User: The target is a bacterial DUF2442 domain-containing protein, possibly just one domain of it, and the binder is an antibody Fv.

Target sequence: MNPRVISVEAIKDHTLKLSFENNETRLFDVSPFLEKGIFKELQDYNYFKRVSVAFGSVEWPHEQDFSNDTLYLLSTSLDS

Starting design: VH: QVQLVQSGAEVKKPGASVKVSCKASGYTLTSYDINWVRQAPGQGLEWIGVIDPEDDETWLDQKFKDRVTITVDKSTSTAYMELSSLRSEDTAVYYCAREHSILRKMSYWGQGTLVTVSS VL: EIVLTQSPATLSLSPGERATLSCRASESVRDEGITYLNWFQQKPGQPPKLLIHAASVLESGVPSRFSGSGSGTDFTLTISSLEPEDFAVYFCQQQASPYGTFGGGTKVEIK

A model of the two together, with the target as the first chain:
């Protein structure tokens, strides 16, 4: 079972900084998804930064979201 | 859709200069670094340098720093690499590539520009 | 300058076999908690394609038979069961500072 997201921060280069319930911090690159359907709206950084935690994952106001597994498996671990 | 479209093939004589362009579209140019990489026929990849388009700061491999200039025209969303004092060893395909500034990965590449230096 | 040394230069294998490619760095490629070691695949007439970043993170759309491992200065790309389309040259690349470098490449050819 992949850990749940407990916080999210939008940072530059369409990247999410994610904190997980297991005390991991990971960086998730949204760029590969920006050409796909409703995710095109995320190209606008003012909208992109409106991301929030929802249901152990993340979402945007117009219902763009990612699965918890996508966020965890495709993200980069930060050694702290 | 992110695209990097490079200028066409060039044929040059030794001692000349070449300026290769890389037009960026589908994203905000100043958000990502642009690397330049070359590959001589049948050879490996050789890193040339990188520019941060936000402040125009550049870093160049030592072997090229006296002959290479990397620039950006923000108004046209176009990066340029100019190589001077050409010699036959400079014959290569030249690539531009977009680098994620935090993860430092080059996910998007131009199609390449063949530069041929022959007398 | 961080020198990346890839071995072997050529790897001749049959479809279905496991390929193991080595990349050794002359000094650490870690900066600010991330290991900046990337792997590329290149087929004739094409630009390089990014497969793996941060030593082990698979890029979106890359088949799961590819994996990366390693730490410090010693890194490995593994293809668990070679497919015909995996016939290509593979490069490691580092960006631990603004000055990037590439390894010399490993050509994987189908026996």
């Amino acid at each position: 079972m992949n850990p749940r997201v407990i916080s999210v921060e939008a940072i530059k280069d369409h990247t999410l900084k994610l904190s997980f319930e297991n005390n991991e911090t990971r960086l998730f690159d949204v760029s590969p998804f920006l050409e796909k359907g409703i995710f095109k709206e995320l190209q606008d950084y003012n909208y992109f930064k409106r991301v929030s935690v929802a249901f152990g994952s993340v979402e945007w106001p117009h219902e763009q979201d990612f699965s918890n597994d996508t966020l965890y498996l495709l993200s980069t671990s930060l050694d702290s | 859709q992110v695209q990097l479209v490079q200028s066409g093939a060039e044929v040059k004589k030794p001692g000349a200069s070449v300026k290769v362009s890389c037009k960026a579209s589908g994203y905000t140019l100043t958000s990502y670094d642009i690397n330049w990489v070359r590959q001589a026929p049948g050879q490996g990849l050789e890193w040339i340098g990188v520019i941060d388009p936000e402040d125009d700061e550049t870093w160049l491999d030592q072997k090229f720093k006296d002959r290479v200039t990397i620039t950006v025209d923000k108004s046209t969303s176009t990066a340029y690499m100019e190589l001077s004092s050409l010699r036959s060893e400079d014959t290569a395909v030249y690539y531009c590539a977009r680098e994620h500034s935090i993860l430092r990965k080059m996910s998007y590449w131009g199609q390449g520009t063949l530069v041929t230096v022959s007398s | 300058e961080i020198v990346l040394t890839q071995s072997p230069a050529t790897l001749s294998l049959s479809p279905g076999e496991r390929a193991t490619l080595s990349c050794r760095a002359s000094e650490s490629v870690r900066d600010e908690g991330i290991t900046y070691l990337n792997w590329f695949q290149q087929k004739p007439g094409q630009p390089p394609k990014l497969l793996i970043h941060a030593a082990s993170v698979l890029e979106s759309g890359v088949p799961s038979r590819f994996s990366g491992s390693g730490s410090g200065t010693d890194f490995t790309l593994t293809i668990s069961s070679l497919e015909p389309e995996d016939f290509a040259v593979y490069f490691c690349q580092q960006q631990a500072s603004p000055y990037g470098t590439f390894g010399g490449g490993t050509k994987v050819e189908i026996k």

Where does the antibody sit?

Advisor: It covers the target's strand and loop from I11 to T15, the surface from L27 to E35, and the C-terminal stretch from L74 to D79. CDR-H3 meets the first two regions, while the light chain mainly meets the last. H: and L: mark antibody residues, numbered sequentially along each chain, and target residues have no prefix. All structures and outcomes here are computed, not measured.

User: In the first trial, what does H:G26S do to affinity?

Advisor: It raises predicted affinity and is carried forward as the current lead. This CDR-H1 position has no steady target contact as either glycine or serine, but nearby H:S31 gains a hydrogen bond to D13. Serine is less flexible than glycine, so it may help indirectly by settling the loop.

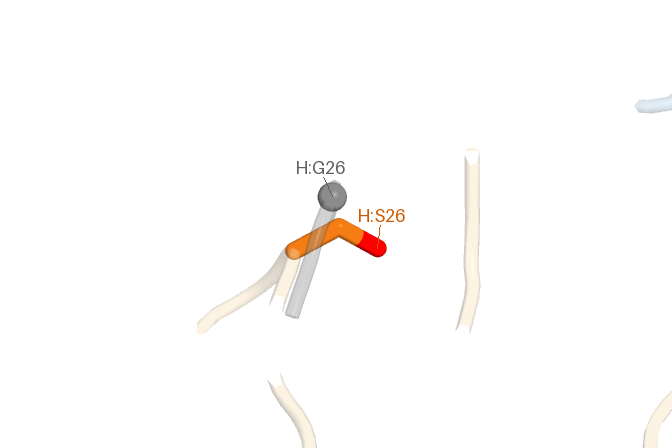
Close-up of H:G26S, with the old side chain gray, the new one orange, and no target residue (blue in these close-ups) near enough to draw. Throughout, dashed lines are the polar contacts of just the one model drawn; the description keeps to bonds found in a majority of the models.

User: Does H:Y32M raise, lower or preserve binding?

Advisor: It preserves predicted binding, so the current lead stays. The CDR-H1 tyrosine rests against D13, whereas methionine only grazes D13 and the target's S31. A new hydrogen bond from H:Y108 to that serine may offset the lost packing.

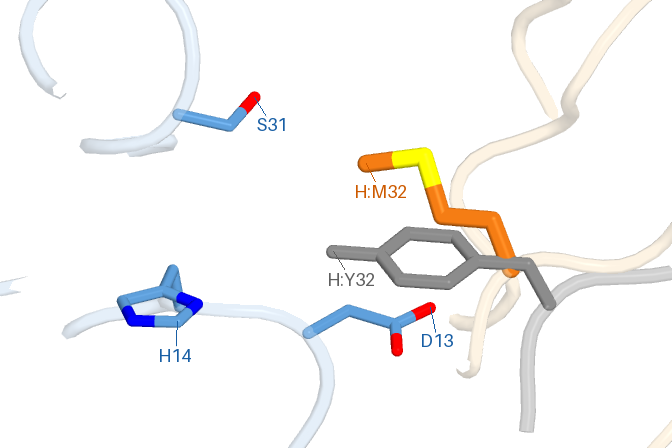
H:Y32M beside target D13, H14 and S31.

User: Is H:K105H a gain, a loss or a wash?

Advisor: A predicted loss. This CDR-H3 lysine lies against D29 and forms a salt bridge with it. Histidine, shorter and mostly uncharged, hardly reaches the aspartate, which suggests that length and positive charge matter here.

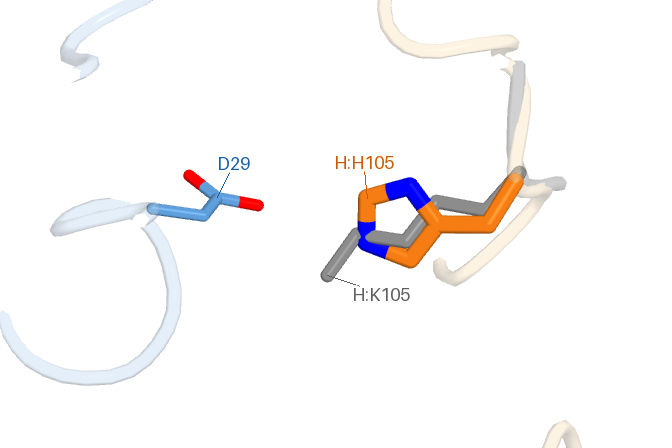
H:K105H with target D29.

User: Does H:S101F make this a better binder?

Advisor: No, a far worse one in the prediction. This CDR-H3 serine hydrogen-bonds to D13 through both backbone and side chain. Phenylalanine keeps the backbone bond and packs against K12 and D13, but has no hydroxyl to offer. The H:S31 bond to D13 and the H:I102 contact with K12 also vanish, as though the ring disturbs its neighbors.

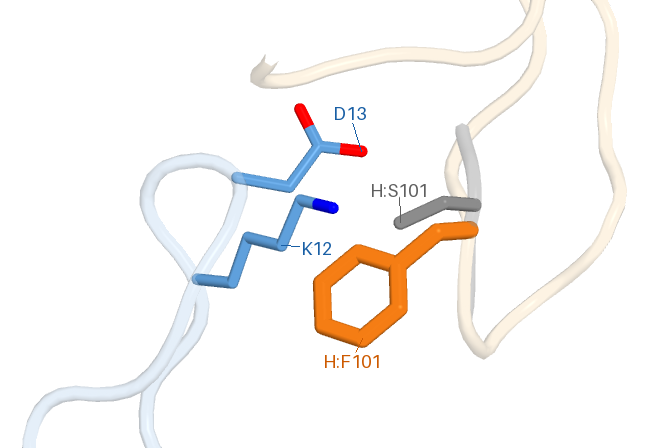
H:S101F next to target K12 and D13.

User: What does L:E32R do to the interaction?

Advisor: Nothing notable: the modelled interaction holds, and the substitution is not kept. The CDR-L1 glutamate just brushes L78, and arginine just brushes L78 and D79. The position seems too peripheral for a charge reversal to count.

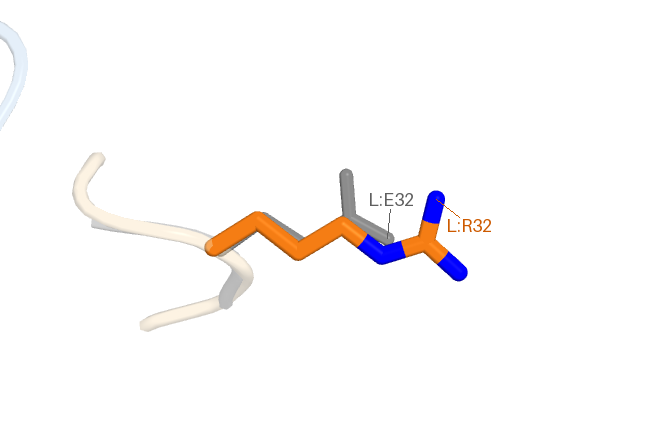
L:E32R, with no target residue close enough to draw.

User: Can the H:H100F variant out-bind the current lead?

Advisor: No, it is predicted to fall far short. The CDR-H3 histidine hydrogen-bonds to T15 and the backbone of D13, and packs against those residues and D29. Phenylalanine touches D13 and target S31 but cannot make such bonds, probably the main cost. Although the H:I102 backbone gains a bond to D13, H:S31 loses its own, and L:E59 ends up near the like-charged D29.

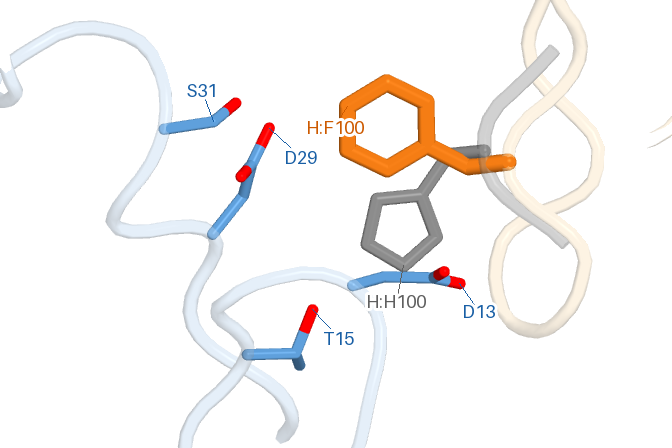
H:H100F among target D13, T15, D29 and S31.

User: How does H:S31R affect affinity?

Advisor: It reduces predicted affinity. The CDR-H1 serine hydrogen-bonds to D13, while arginine lies against Y45 instead. An acidic neighbor might seem to invite arginine, but the long side chain forms no salt bridge, and its new contact apparently cannot replace the bond.

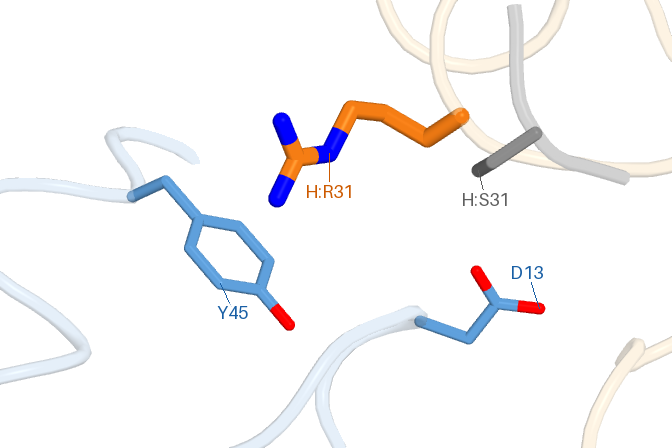
H:S31R with target D13 and Y45.

User: Is binding raised, lowered or preserved by H:R98K?

Advisor: Preserved, by the prediction, so the current lead stands. The arginine at the base of CDR-H3 only skims target S31, and lysine makes no lasting contact, so there is little to lose. Elsewhere, L:V57 shifts from T76 to L74 and S75.

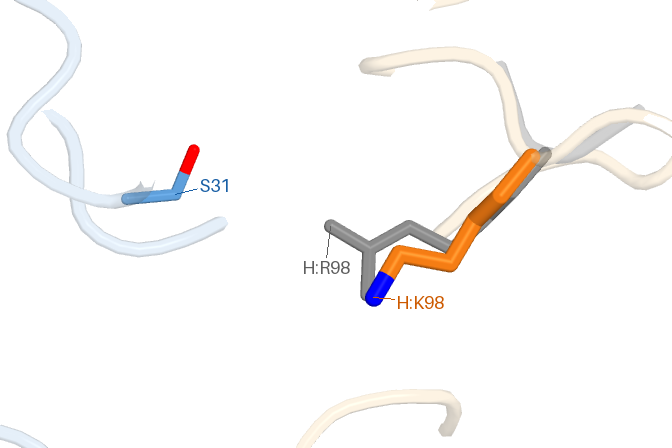
H:R98K near target S31.

User: Gain, loss or wash for H:I102W?

Advisor: A computed loss. This CDR-H3 isoleucine packs against I11 and K12. Tryptophan keeps that packing, extends to T15 and L27, and hydrogen-bonds to the K12 backbone, while L:V57 loses touch with T76. The added contacts do not explain the drop, though the large ring may fit awkwardly.

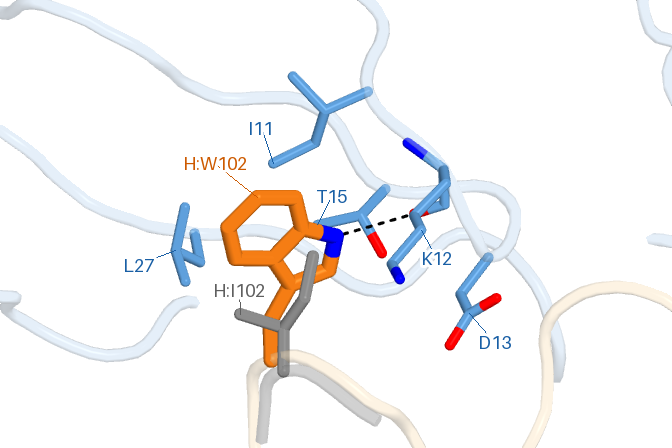
H:I102W against target I11, K12, D13, T15 and L27.

User: Is the binder better with H:I102H?

Advisor: No, it is predicted to be much worse. Histidine touches I11 and K12 just as isoleucine does. L:V57 picks up L74 and S75, but H:S31 loses its bond to D13. Taken with tryptophan, this suggests the spot prefers an aliphatic side chain to a flat ring, especially a polar one.

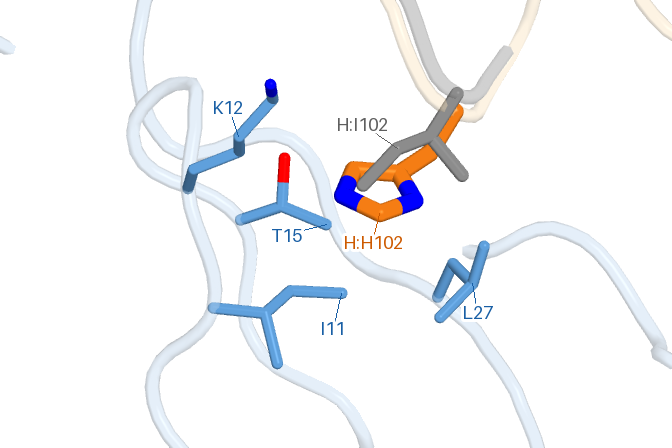
H:I102H alongside target I11, K12, T15 and L27.

User: What happens to the interaction with H:S101Y?

Advisor: It loosens greatly in the model. Like phenylalanine, tyrosine lies against K12 and D13 and keeps only the backbone bond to D13. Again H:S31 lets go of D13, and H:I102 of K12. A hydroxyl at the far end of a ring seems no replacement for serine's.

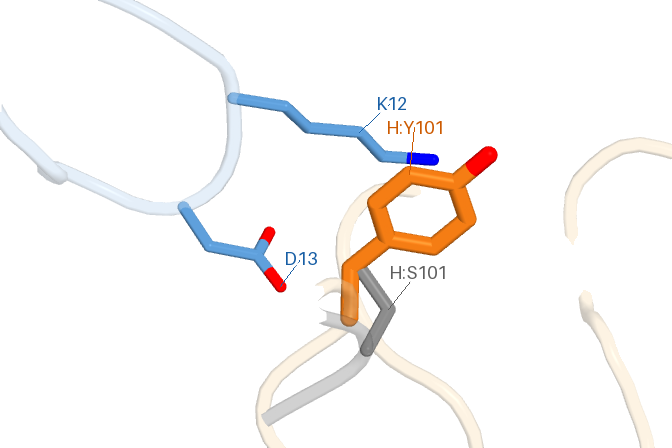
H:S101Y beside target K12 and D13.

User: Can H:R98D out-bind the current lead?

Advisor: No, it ties in the prediction and is not adopted. Arginine's glancing contact with target S31 disappears, and aspartate makes no steady contact of its own. Arginine, lysine and aspartate all fare alike, so charge here appears to matter little to the interface.

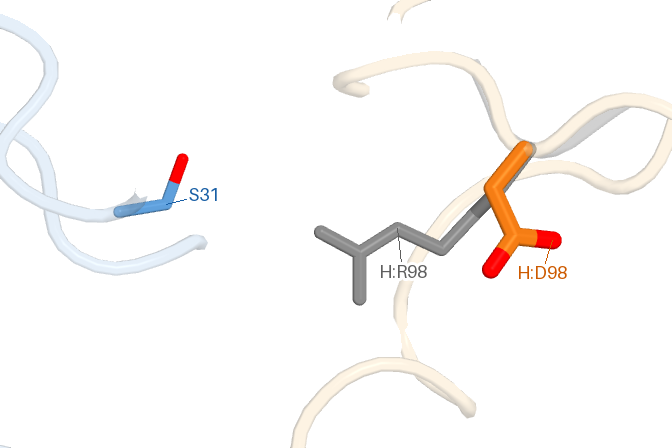
H:R98D with target S31.

User: What does L:S60Y do to affinity?

Advisor: It raises predicted affinity and joins H:G26S in the current lead. At the end of CDR-L2, serine touches only P32, while tyrosine spreads across P32, F33 and K36. A proline, a phenylalanine and a lysine's hydrocarbon stem offer nonpolar surface, which plausibly suits the ring.

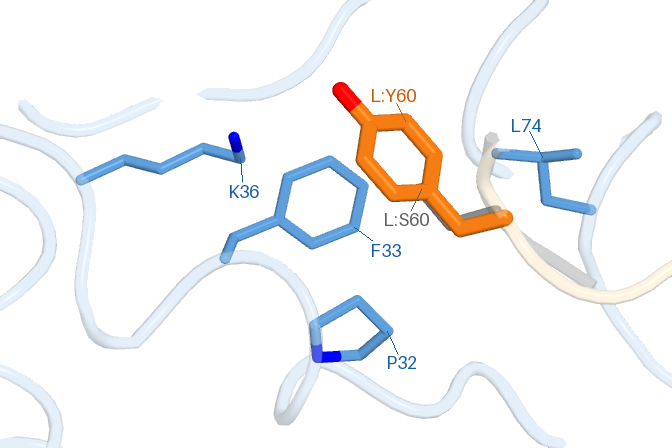
L:S60Y against target P32, F33, K36 and L74.

User: Does H:H100N raise, lower or preserve binding?

Advisor: It raises predicted binding and is added to the current lead. Asparagine keeps histidine's hydrogen bonds to T15 and the D13 backbone while shedding the ring's packing. H:I102 now also reaches T15 and L27, and L:Y60 hydrogen-bonds to K36, although the H:Y32 backbone loses a bond to D13. The smaller amide may supply the same polar links while letting the loop sit more snugly.

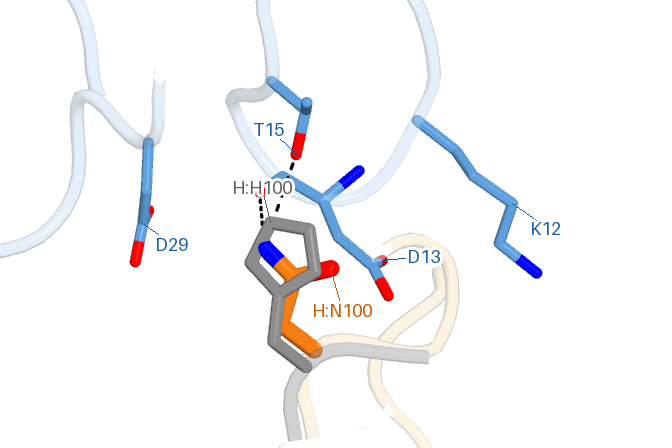
H:H100N among target K12, D13, T15 and D29.

User: Is L:A54L a gain, a loss or a wash?

Advisor: A large predicted loss. The CDR-L2 alanine scarcely meets T76, whereas leucine packs against L78. Across the interface, H:N100 loses its bond to the D13 backbone, H:I102 leaves T15 and H:Y27 leaves H14, despite new contacts from H:Y32 and H:Y108. The extra bulk may nudge the whole antibody out of position.

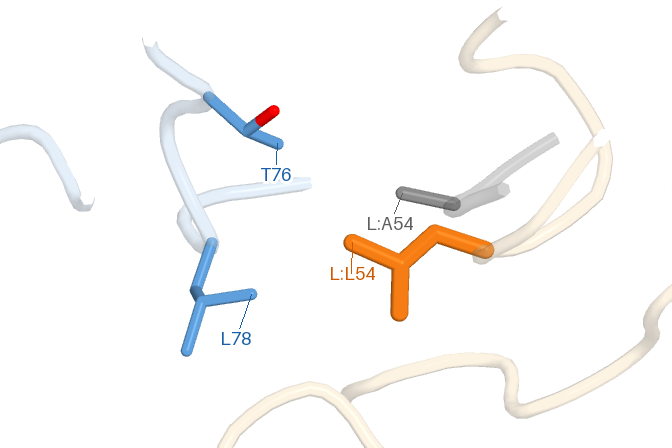
L:A54L with target T76 and L78.

User: Does H:N100S make a better binder?

Advisor: No, the model rates it far worse. Serine only grazes D13, giving up asparagine's bonds to that backbone and to T15. H:Y27 also comes away from H14, L34 and Q43, and new contacts from H:I102 and L:Y60 do not compensate. Serine is polar but probably too short to bridge this site.

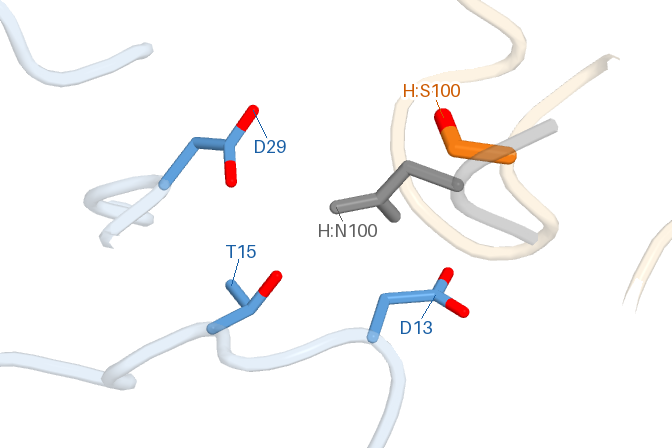
H:N100S near target D13, T15 and D29.

User: What does H:S101T do to the interaction?

Advisor: Little: the predicted interaction holds, and serine stays. In the current lead, serine hydrogen-bonds to K12 as well as D13. Threonine drops the K12 bond but keeps the side-chain and backbone bonds to D13, suggesting that those matter more.

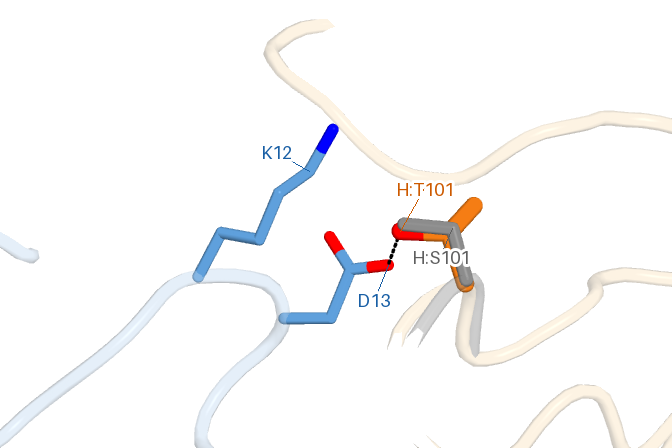
H:S101T next to target K12 and D13.

User: Can the H:S101R variant out-bind the current lead?

Advisor: No, its computed binding falls far short. Arginine keeps the backbone bond to D13 and forms a salt bridge with it, but presses against the positive K12, which serine hydrogen-bonds. H:S31 loses its bond to D13, L:Y60 trades its K36 bond for packing, and H:Y27 leaves H14. Since phenylalanine and tyrosine also fare badly, bulk is the likely shared problem, with repulsion adding to it here.

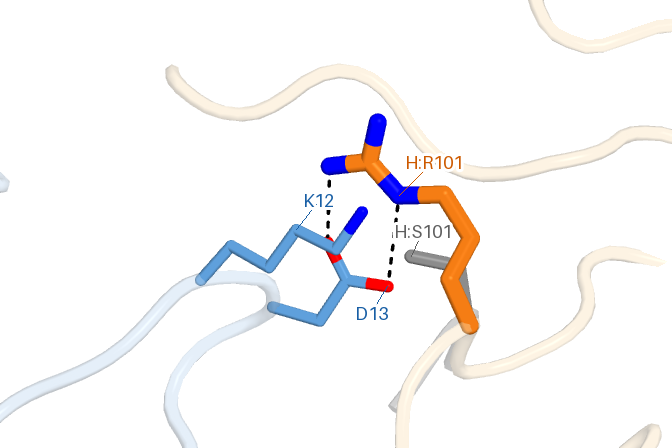
H:S101R with target K12 and D13.

User: Which design is best overall?

Advisor: The one carrying H:G26S/H:H100N/L:S60Y. It is predicted to bind far better than the start, and its modelled interface is a confident one.

Final design: VH: QVQLVQSGAEVKKPGASVKVSCKASSYTLTSYDINWVRQAPGQGLEWIGVIDPEDDETWLDQKFKDRVTITVDKSTSTAYMELSSLRSEDTAVYYCARENSILRKMSYWGQGTLVTVSS VL: EIVLTQSPATLSLSPGERATLSCRASESVRDEGITYLNWFQQKPGQPPKLLIHAASVLEYGVPSRFSGSGSGTDFTLTISSLEPEDFAVYFCQQQASPYGTFGGGTKVEIK

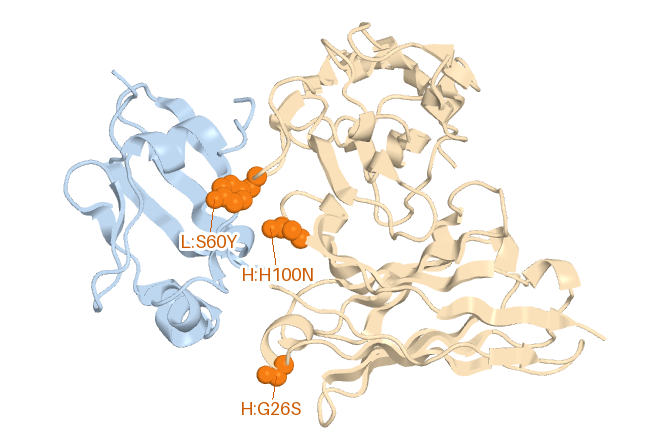
The whole final complex, with the target pale blue, the binder pale orange, and side chains that differ from the start as orange spheres.

User: What does this target want from a binder?

Advisor: The predictions favor precise polar contacts around D13: serine at H:31, serine or threonine at H:101, and at H:100 a side chain that hydrogen-bonds to both T15 and the D13 backbone, with asparagine ahead of histidine. They favor isoleucine at H:102 against I11, K12, T15 and L27, lysine at H:105 for D29, and tyrosine at L:60 over P32, F33 and L74, bonded to K36. Serine at H:26 seems to help indirectly.

The final model also pairs H:E54 with K12 and L:R30 with D79, and packs H:Y27, H:L103 and L:I34 against the target, though no trial tests those positions. H:32, H:98 and L:32 tolerate the substitutions tried.

The predictions disfavor bulk at H:101 and L:54, rings at H:102, arginine at H:31, histidine at H:105, and anything at H:100 that gives up its hydrogen bonds. Added contacts tend not to pay when they disturb the network around D13.